# Fitting a helical minibinder to a Nitrospira UPF0235 protein

A surface made largely of loops and strands, with charged and polar side chains around a few nonpolar ones, is awkward to bind. Water already satisfies its polar groups, so a binder must replace those interactions while finding some nonpolar surface to bury. That is the problem posed by this site on the UPF0235 protein W02_18180, from an unclassified Nitrospira.

Target sequence: MNHDMIVETEDGAVLRVQVQPRGSRTECVGRQGDALKIRTVSPPVDGMANEELIRFLASALTVPRAAVTIQSGSQSRQKRVKIRGVTAQYIAGRLIPKEREP

Starting binder, a 76-residue minibinder: SYYDYFKRLGERYERQLEEMPPEDARKAREVYVYYRNDLEDLEELEEGDENYYDEIETLLYLKELLDMYINSYFNR

Modelled complex:
């Protein structure tokens, strides 16, 4: 099952992420266009933002860090992140909370 | 406008970075990639948009980092 920001693959899924390098803590902010905006506590130098993003996603999705790799956009704020061993639906449920209005 | 202000600053940063040796400019260039992308996002936003001021605060943060790294070189 595909979402516009998450594409399922044979062994996992690829998530489109927009990194915002400003915050008091690393957190998922929500949708920004066709990407999931993630605020990071680490500045965008020496790979620190990438390392923090990997750590955050691995923790949030309960997968090993080795299962999370930056597939493209390593030097860009917009990144495609591969997460092995999970489905797109699992990622959406963990990172994209839905508000329901009766 | 905030966009015009940050755009003009960006043009100055480009000139300064071109004058710096690549090894001295490395960290500033990493930050500048984020600055340029955030500036492009701000161009697409209006004051009524949810993220308008959030992007401005991000640009202010990136400006602070760029000023620090670039001034460190030119004031060496």
């Amino acid at each position: 099952m595909n979402h516009d920001m998450i594409v399922e693959t044979e062994d996992g899924a690829v998530l489109r992420v927009q990194v915002q390098p400003r915050g008091s803590r690393t957190e998922c902010v929500g949708r920004q266009g066709d990407a999931l905006k993630i605020r990071t506590v680490s500045p965008p130098v020496d790979g620190m933002a990438n390392e923090e993003l990997i750590r955050f996603l691995a923790s949030a999705l309960t997968v090993p860090r080795a299962a999370v790799t930056i597939q493209s956009g390593s030097q860009s704020r917009q990144k495609r992140v591969k997460i092995r061993g999970v489905t797109a639906q699992y990622i959406a449920g963990r990172l994209i909370p839905k508000e329901r209005e009766p | 406008s905030y966009y015009d202000y940050f755009k003009r600053l960006g043009e100055r940063y480009e000139r300064q970075l071109e004058e710096m040796p690549p090894e001295d400019a490395r960290k500033a260039r990493e930050v500048y990639v984020y600055y340029r992308n955030d500036l492009e996002d701000l161009e697409e936003l209006e004051e009524g948009d949810e993220n308008y001021y959030d992007e401005i605060e991000t640009l202010l943060y990136l400006k602070e980092l760029l000023d620090m790294y670039i001034n460190s070189y030119f004031n060496r």

All structures and binding effects here are computed, and only experiments could confirm them. Each variant mutates the current lead and is compared with it. At first that is the starting binder, which the calculation cannot place reliably on the target.

## V31Y+D41E

What happens when two side chains on binder helix 2 grow larger?

Predicted binding is weaker. Tyrosine adds an aromatic ring and glutamate extends an acid, but the binder still has no reliable placement, so contacts cannot explain the decline.

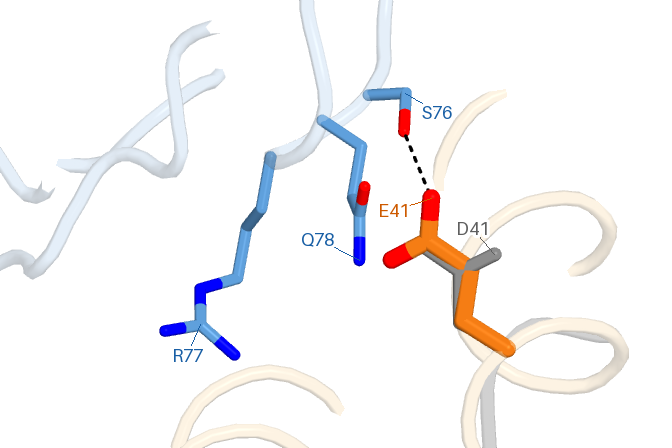
D41E near target S76, R77 and Q78, with the old binder laid onto the new pose, the old side chain gray, the new one orange and target residues blue. Here and below, any dashes link polar atoms that lie close in one sampled model; the text follows the consensus of the predictions, so the two can differ.

## Y34R+N51Q

How does the binder fare with arginine for a helix 2 tyrosine and a longer amide on helix 3?

Computed binding goes down. The pair trades a ring for a flexible cation and lengthens a polar side chain, and the position on the target stays uncertain.

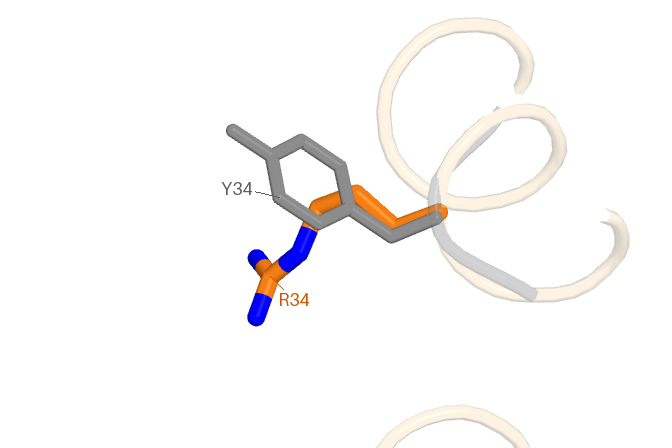
Y34R, with the old binder laid onto the new pose and no target residue close enough to draw.

## E30Q+Y34K

What if helix 2 loses an acid and gains a lysine?

The variant is disfavored by the calculation. Both mutations make the helix more positive, but with no trustworthy complex, the effects of charge and of the missing ring cannot be separated.

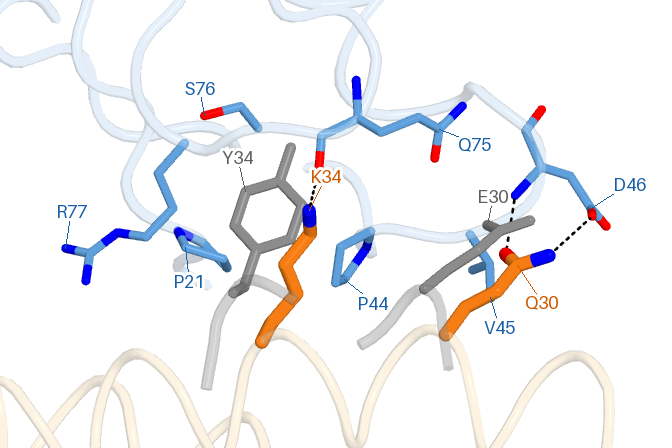
E30Q+Y34K, with target P44, V45, D46 and Q75 among the residues drawn.

## T58S

Does one methyl group on helix 3 matter?

Predicted binding is about the same. Serine keeps threonine's hydroxyl in a smaller side chain, and the binder remains without a settled position. The mutation is not kept.

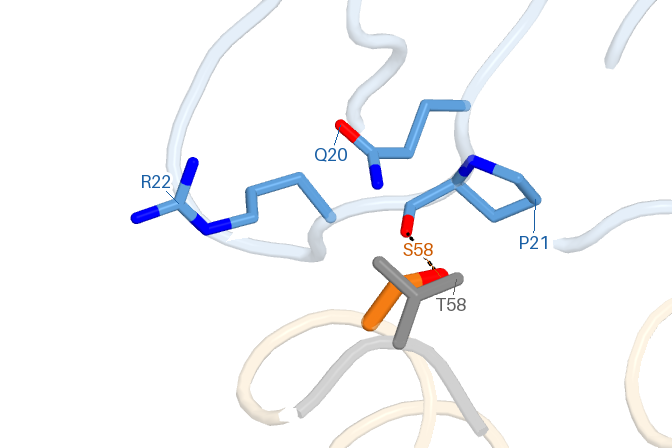
T58S beside target Q20, P21 and R22.

## D54E+E55D

What comes of swapping neighboring acids on helix 3?

Computed binding hardly moves. The model now places the binder, with E54 forming a salt bridge to target R39 and D55 making no consistent contact. That brings no clear advantage, so the starting binder remains the current lead.

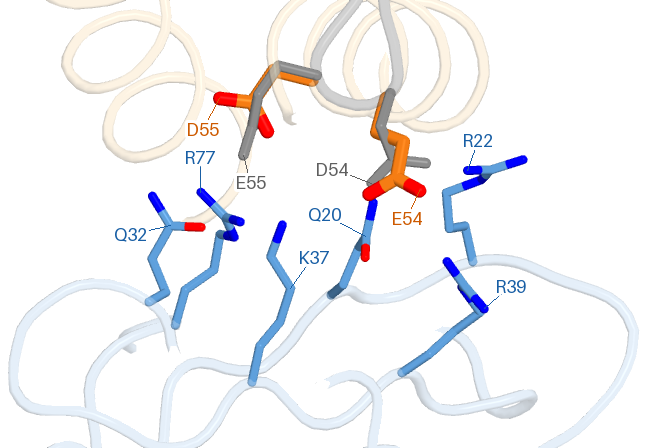
D54E+E55D, with target K37, R39 and R77 among the residues drawn.

## R26Q+Y34H

How do glutamine and histidine serve at these helix 2 positions?

The variant is predicted to bind more weakly. It gives up a positive charge and replaces tyrosine with a smaller, more polar ring. No dependable pose shows which matters.

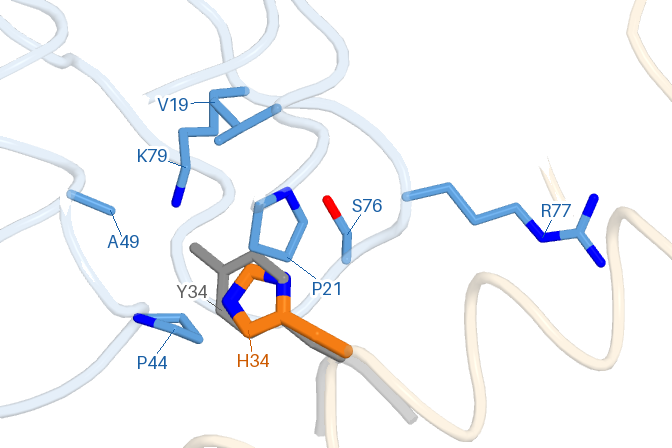
Y34H near target P21, P44, S76 and K79.

## E55Q

What does neutralizing this helix 3 acid do?

Predicted binding is essentially unchanged. Glutamine keeps glutamate's length without its charge, and the binder's placement is still unresolved. The mutation is set aside.

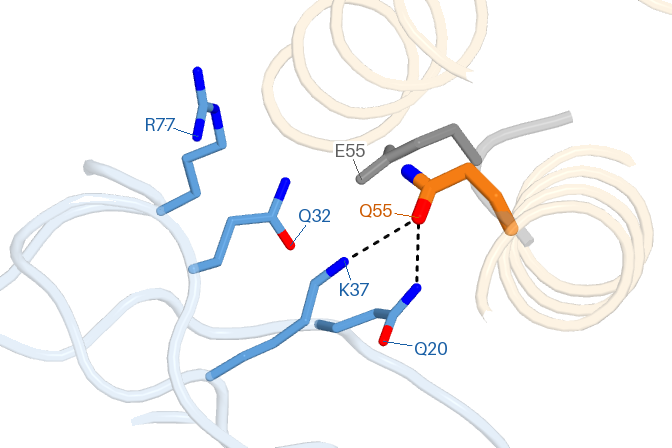
E55Q with target Q20, Q32, K37 and R77.

## D38R+Y69G

What follows from a charge reversal on helix 2 and a glycine on helix 3?

Computed binding falls. Arginine might be repelled by the target's basic residues, and glycine tends to loosen helices, but there is no reliable pose to test either idea.

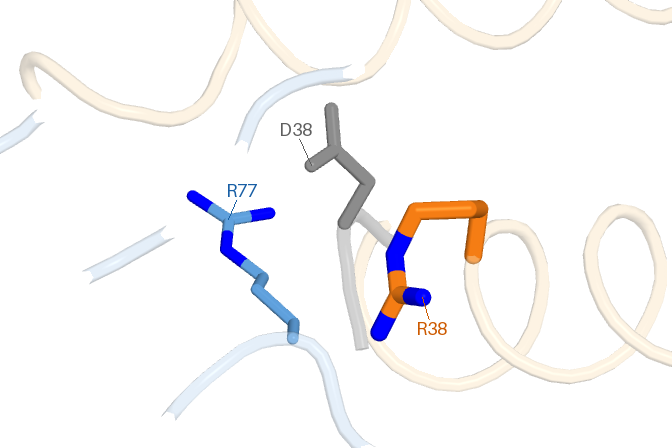
D38R and target R77.

## E57D

Does shortening this helix 3 acid make a difference?

The calculation shows no clear preference. The charge is preserved and the binder still finds no definite position, so the current lead stands.

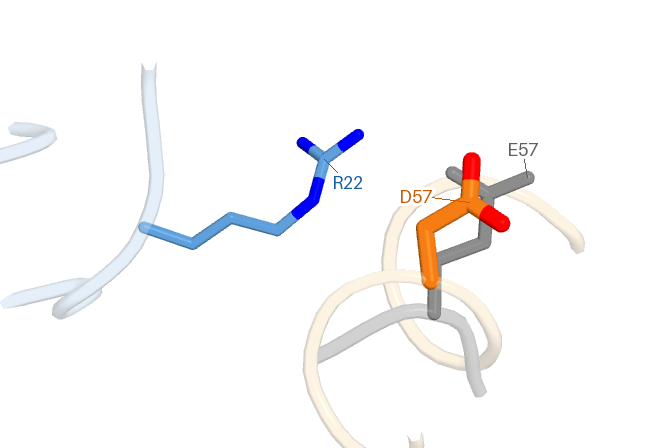
E57D and target R22.

## E30F+Y34L

What if this face of helix 2 becomes more hydrophobic?

Predicted binding is weaker. Phenylalanine and leucine offer nonpolar surface but remove hydrogen-bonding groups, and no convincing pose emerges. Every variant replacing binder Y34 has lost ground, though always with a second mutation.

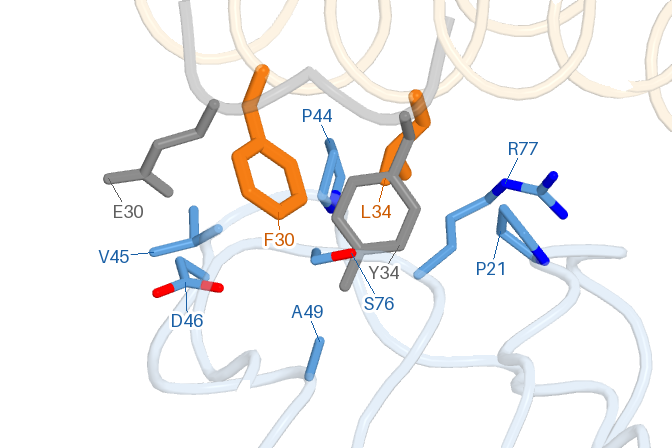
E30F+Y34L, with target P21, P44, V45 and D46 among the residues drawn.

## V31I+T58K

How do isoleucine on helix 2 and lysine on helix 3 fare together?

The calculation disfavors them. One adds a little bulk and the other replaces a short hydroxyl side chain with a long cation. The binder remains unplaced, leaving the cause open.

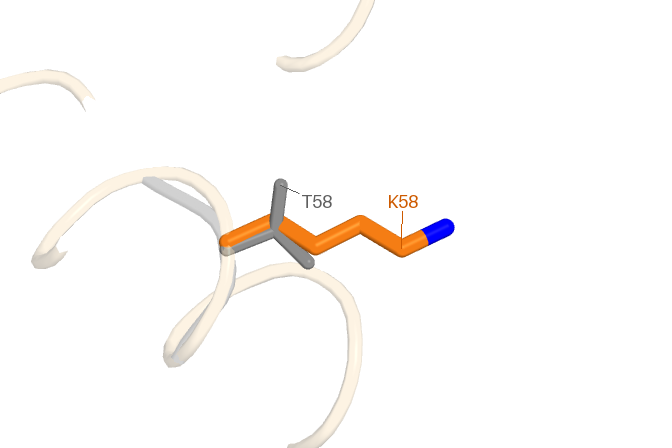
T58K, with the old binder laid onto the new pose and no target residue near enough to draw.

## D41E+M68K

What about a longer acid on helix 2 with lysine in place of a helix 3 methionine?

Computed binding stays roughly level. Binder E41 forms a salt bridge with target K37, while K68 finds no lasting partner. Again a modelled salt bridge brings no clear gain, and neither mutation is kept.

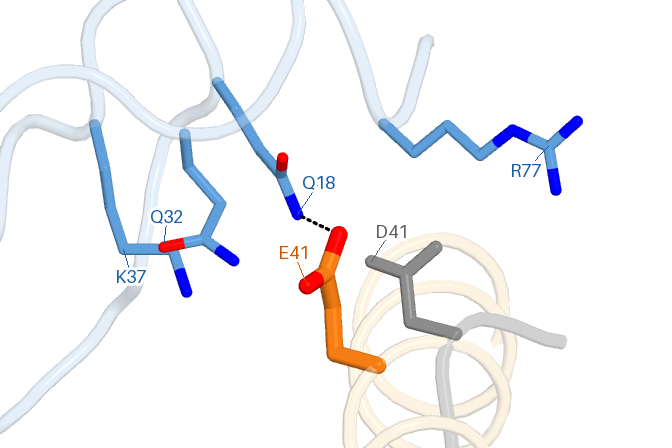
D41E with target Q18, Q32, K37 and R77.

## E55D+L62Y

What happens when helix 3 gets a shorter acid and an aromatic ring?

The variant is predicted to bind far more tightly and becomes the current lead. The previously unplaced binder now has a defined pose, in which D55 forms a salt bridge with target R77 and Y62 rests against target P44.

Proline rings are good partners for aromatic side chains, so tyrosine may supply a snug nonpolar contact beside the charge pair. E55D brought no gain alongside D54E, but neither of the present mutations is tested alone, so the credit belongs to the pair.

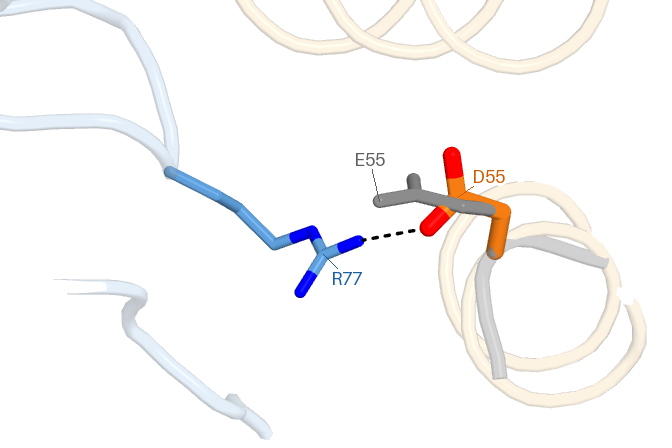
E55D and target R77, with the old binder laid onto the new pose.

## E30D+V33T

How does the new lead respond to a shorter acid and an added hydroxyl on helix 2?

Computed binding goes up, and both mutations are carried forward. Like the glutamate before it, binder D30 touches target V45 and hydrogen-bonds to the backbone of target D46, despite lying near that residue's negative charge. Binder T33 contacts target Q75, as valine did.

The new contacts appear elsewhere: binder K27 meets target V45, and binder Y34 hydrogen-bonds to target K79. The pair may let the helix seat better, though their separate contributions are unknown.

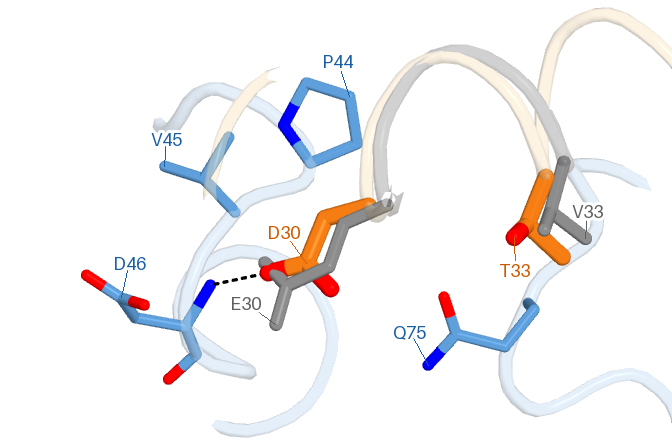
E30D+V33T with target P44, V45, D46 and Q75.

## K27F

What does phenylalanine do where a helix 2 lysine lies against target V45?

Predicted binding is much weaker. The ring touches both V45 and D46 of the target, and binder D30 is no longer close to the charge of D46. Both changes sound helpful, so the contacts do not explain the loss.

One possibility is that lysine does two jobs, covering the valine with its carbon chain while its positive tip offsets the nearby acids. Phenylalanine can do only the first. K27 stays.

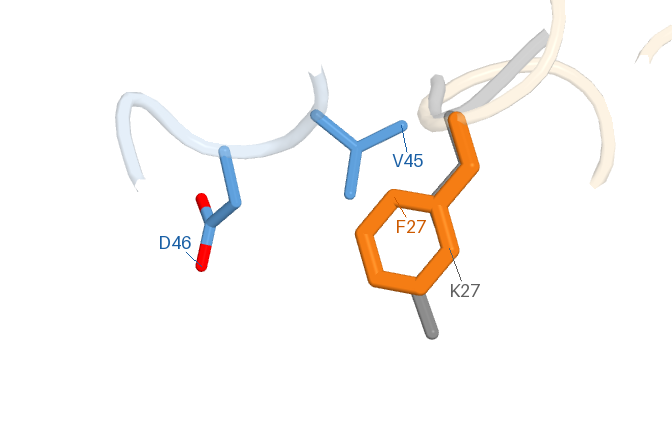
K27F beside target V45 and D46.

## K27L+T58Q

What about leucine at that position, together with glutamine on helix 3?

Computed binding drops sharply, and the defined pose is lost. In the current lead, K27 contacts target V45, while T58 fits against target P21 and R77 and hydrogen-bonds to the arginine. Leucine removes the charge, as phenylalanine did, and glutamine may be too long for threonine's space. Either or both could be responsible.

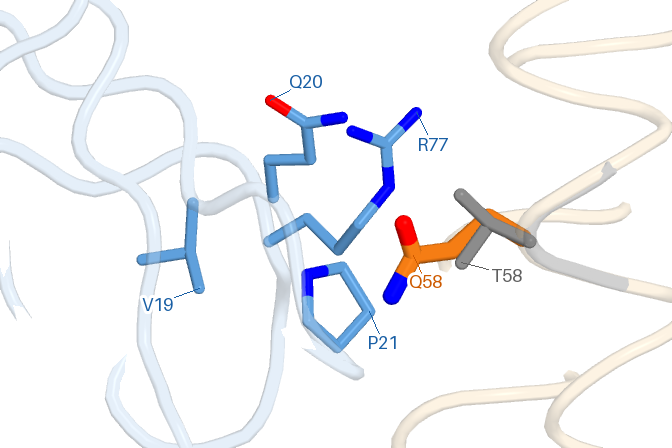
T58Q near target Q20, P21 and R77, with the variant laid onto the earlier design's pose.

## E50H+Y69I

How do histidine in the loop before helix 3 and isoleucine late in that helix affect binding?

The variant is predicted to bind more weakly. Binder E50 lies against target Q32 and hydrogen-bonds to the backbone of target G33, whereas histidine only grazes Q32. Binder Y69 reaches target V45, but isoleucine holds no steady contact. The pair seems to loosen both ends of the interface and is dropped.

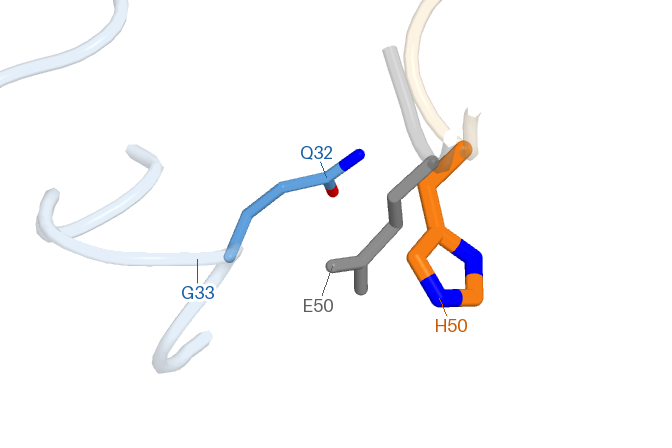
E50H beside target Q32 and G33.

## V31N+D54T

What if a helix 2 valine and a helix 3 aspartate both become neutral polar residues?

The calculation strongly disfavors the variant and can no longer place it reliably. In the current lead, V31 just brushes target P44 and V45, while D54 forms salt bridges with target K37 and R77. Threonine cannot replace that charge, which is a plausible cause, though asparagine could also disturb helix 2.

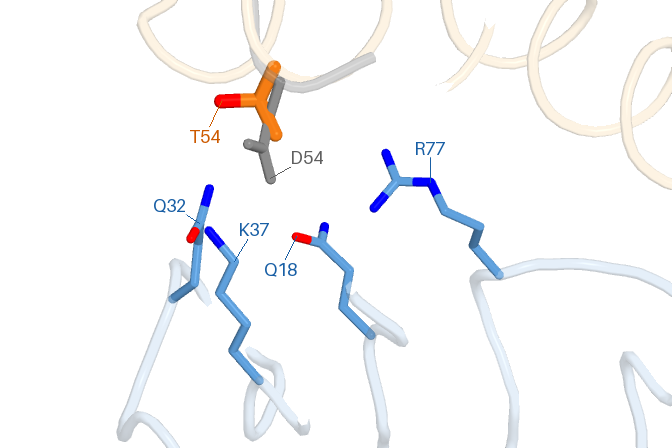
D54T with target Q18, Q32, K37 and R77, the variant laid onto the earlier design's pose.

## T58S

What does removing this methyl group do in the current lead?

Predicted binding is stronger, and the mutation is kept. Serine retains threonine's contacts with target P21 and R77, including the hydrogen bond to R77, and adds a hydrogen bond to target Q20. Nearby, binder D54 now lies against Q20, bonds to it through its own backbone, and hydrogen-bonds to target Q32.

The smaller side chain may let helix 3 settle closer. The same mutation made no clear difference in the starting binder, suggesting that it helps only once the surrounding interface is in place.

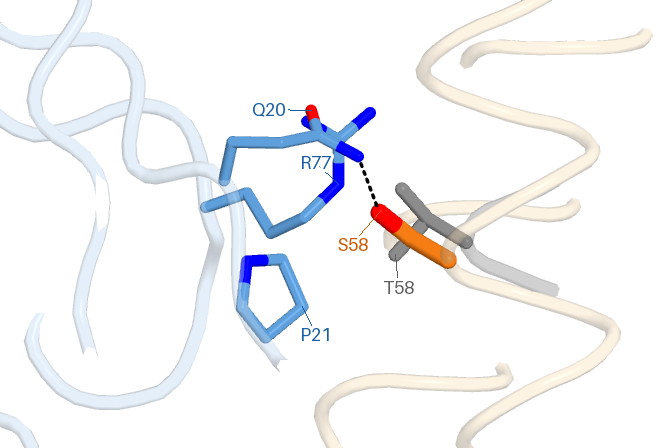
T58S with target Q20, P21 and R77.

## The resulting binder

The best design overall carries E30D+V33T+E55D+T58S+L62Y. It is predicted to bind far more tightly than the starting binder, with a confidently modelled interface.

Final sequence: SYYDYFKRLGERYERQLEEMPPEDARKARDVYTYYRNDLEDLEELEEGDENYYDDIESLLYYKELLDMYINSYFNR

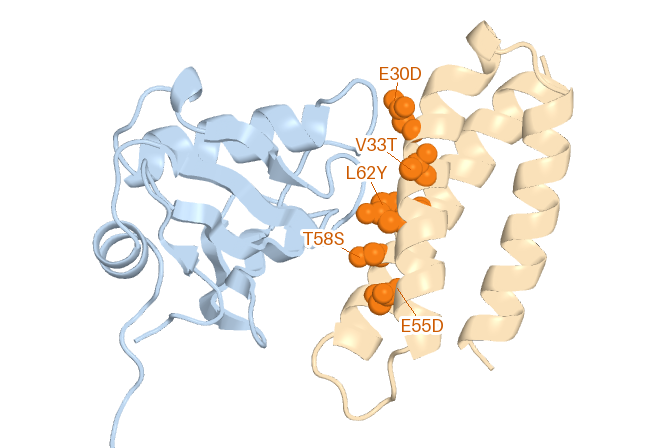
The whole final complex, with the target pale blue, the binder pale orange and side chains that differ from the start shown as orange spheres.

## What does this target want from a binder?

The predictions favor acids facing the target's basic residues. Binder D38 and D55 pair with target R77, D54 with target K37, and E64 with target R22. Between them, position 58 prefers a small hydroxyl side chain that can reach target Q20 and R77. Binder E50 and N51 extend this polar network to target Q18, Q32 and the G33 backbone.

The target's P21, P44 and V45 take nonpolar contacts, many of them from tyrosines. Binder Y62 spans both prolines, Y61 meets P21, L65 meets P44 and Y69 reaches V45. Binder Y34 uses both its ring and its hydrogen-bonding ability, contacting target P44 and bonding to K79 and the S74 backbone.

Around target V45 and D46, the favored design keeps positive side chains, with R26 bridging to D46 and K27 lying on V45, while a short acid at 30 bonds to the target backbone.

The clearest thing to avoid is phenylalanine in place of binder K27. Paired mutations also caution against replacing Y34, Y69 or E50, neutralizing D54, or lengthening the side chain at 58. Overall, the calculation favors tyrosines on the small nonpolar patch, matched charges around it, and a compact polar side chain where helix 3 meets the target.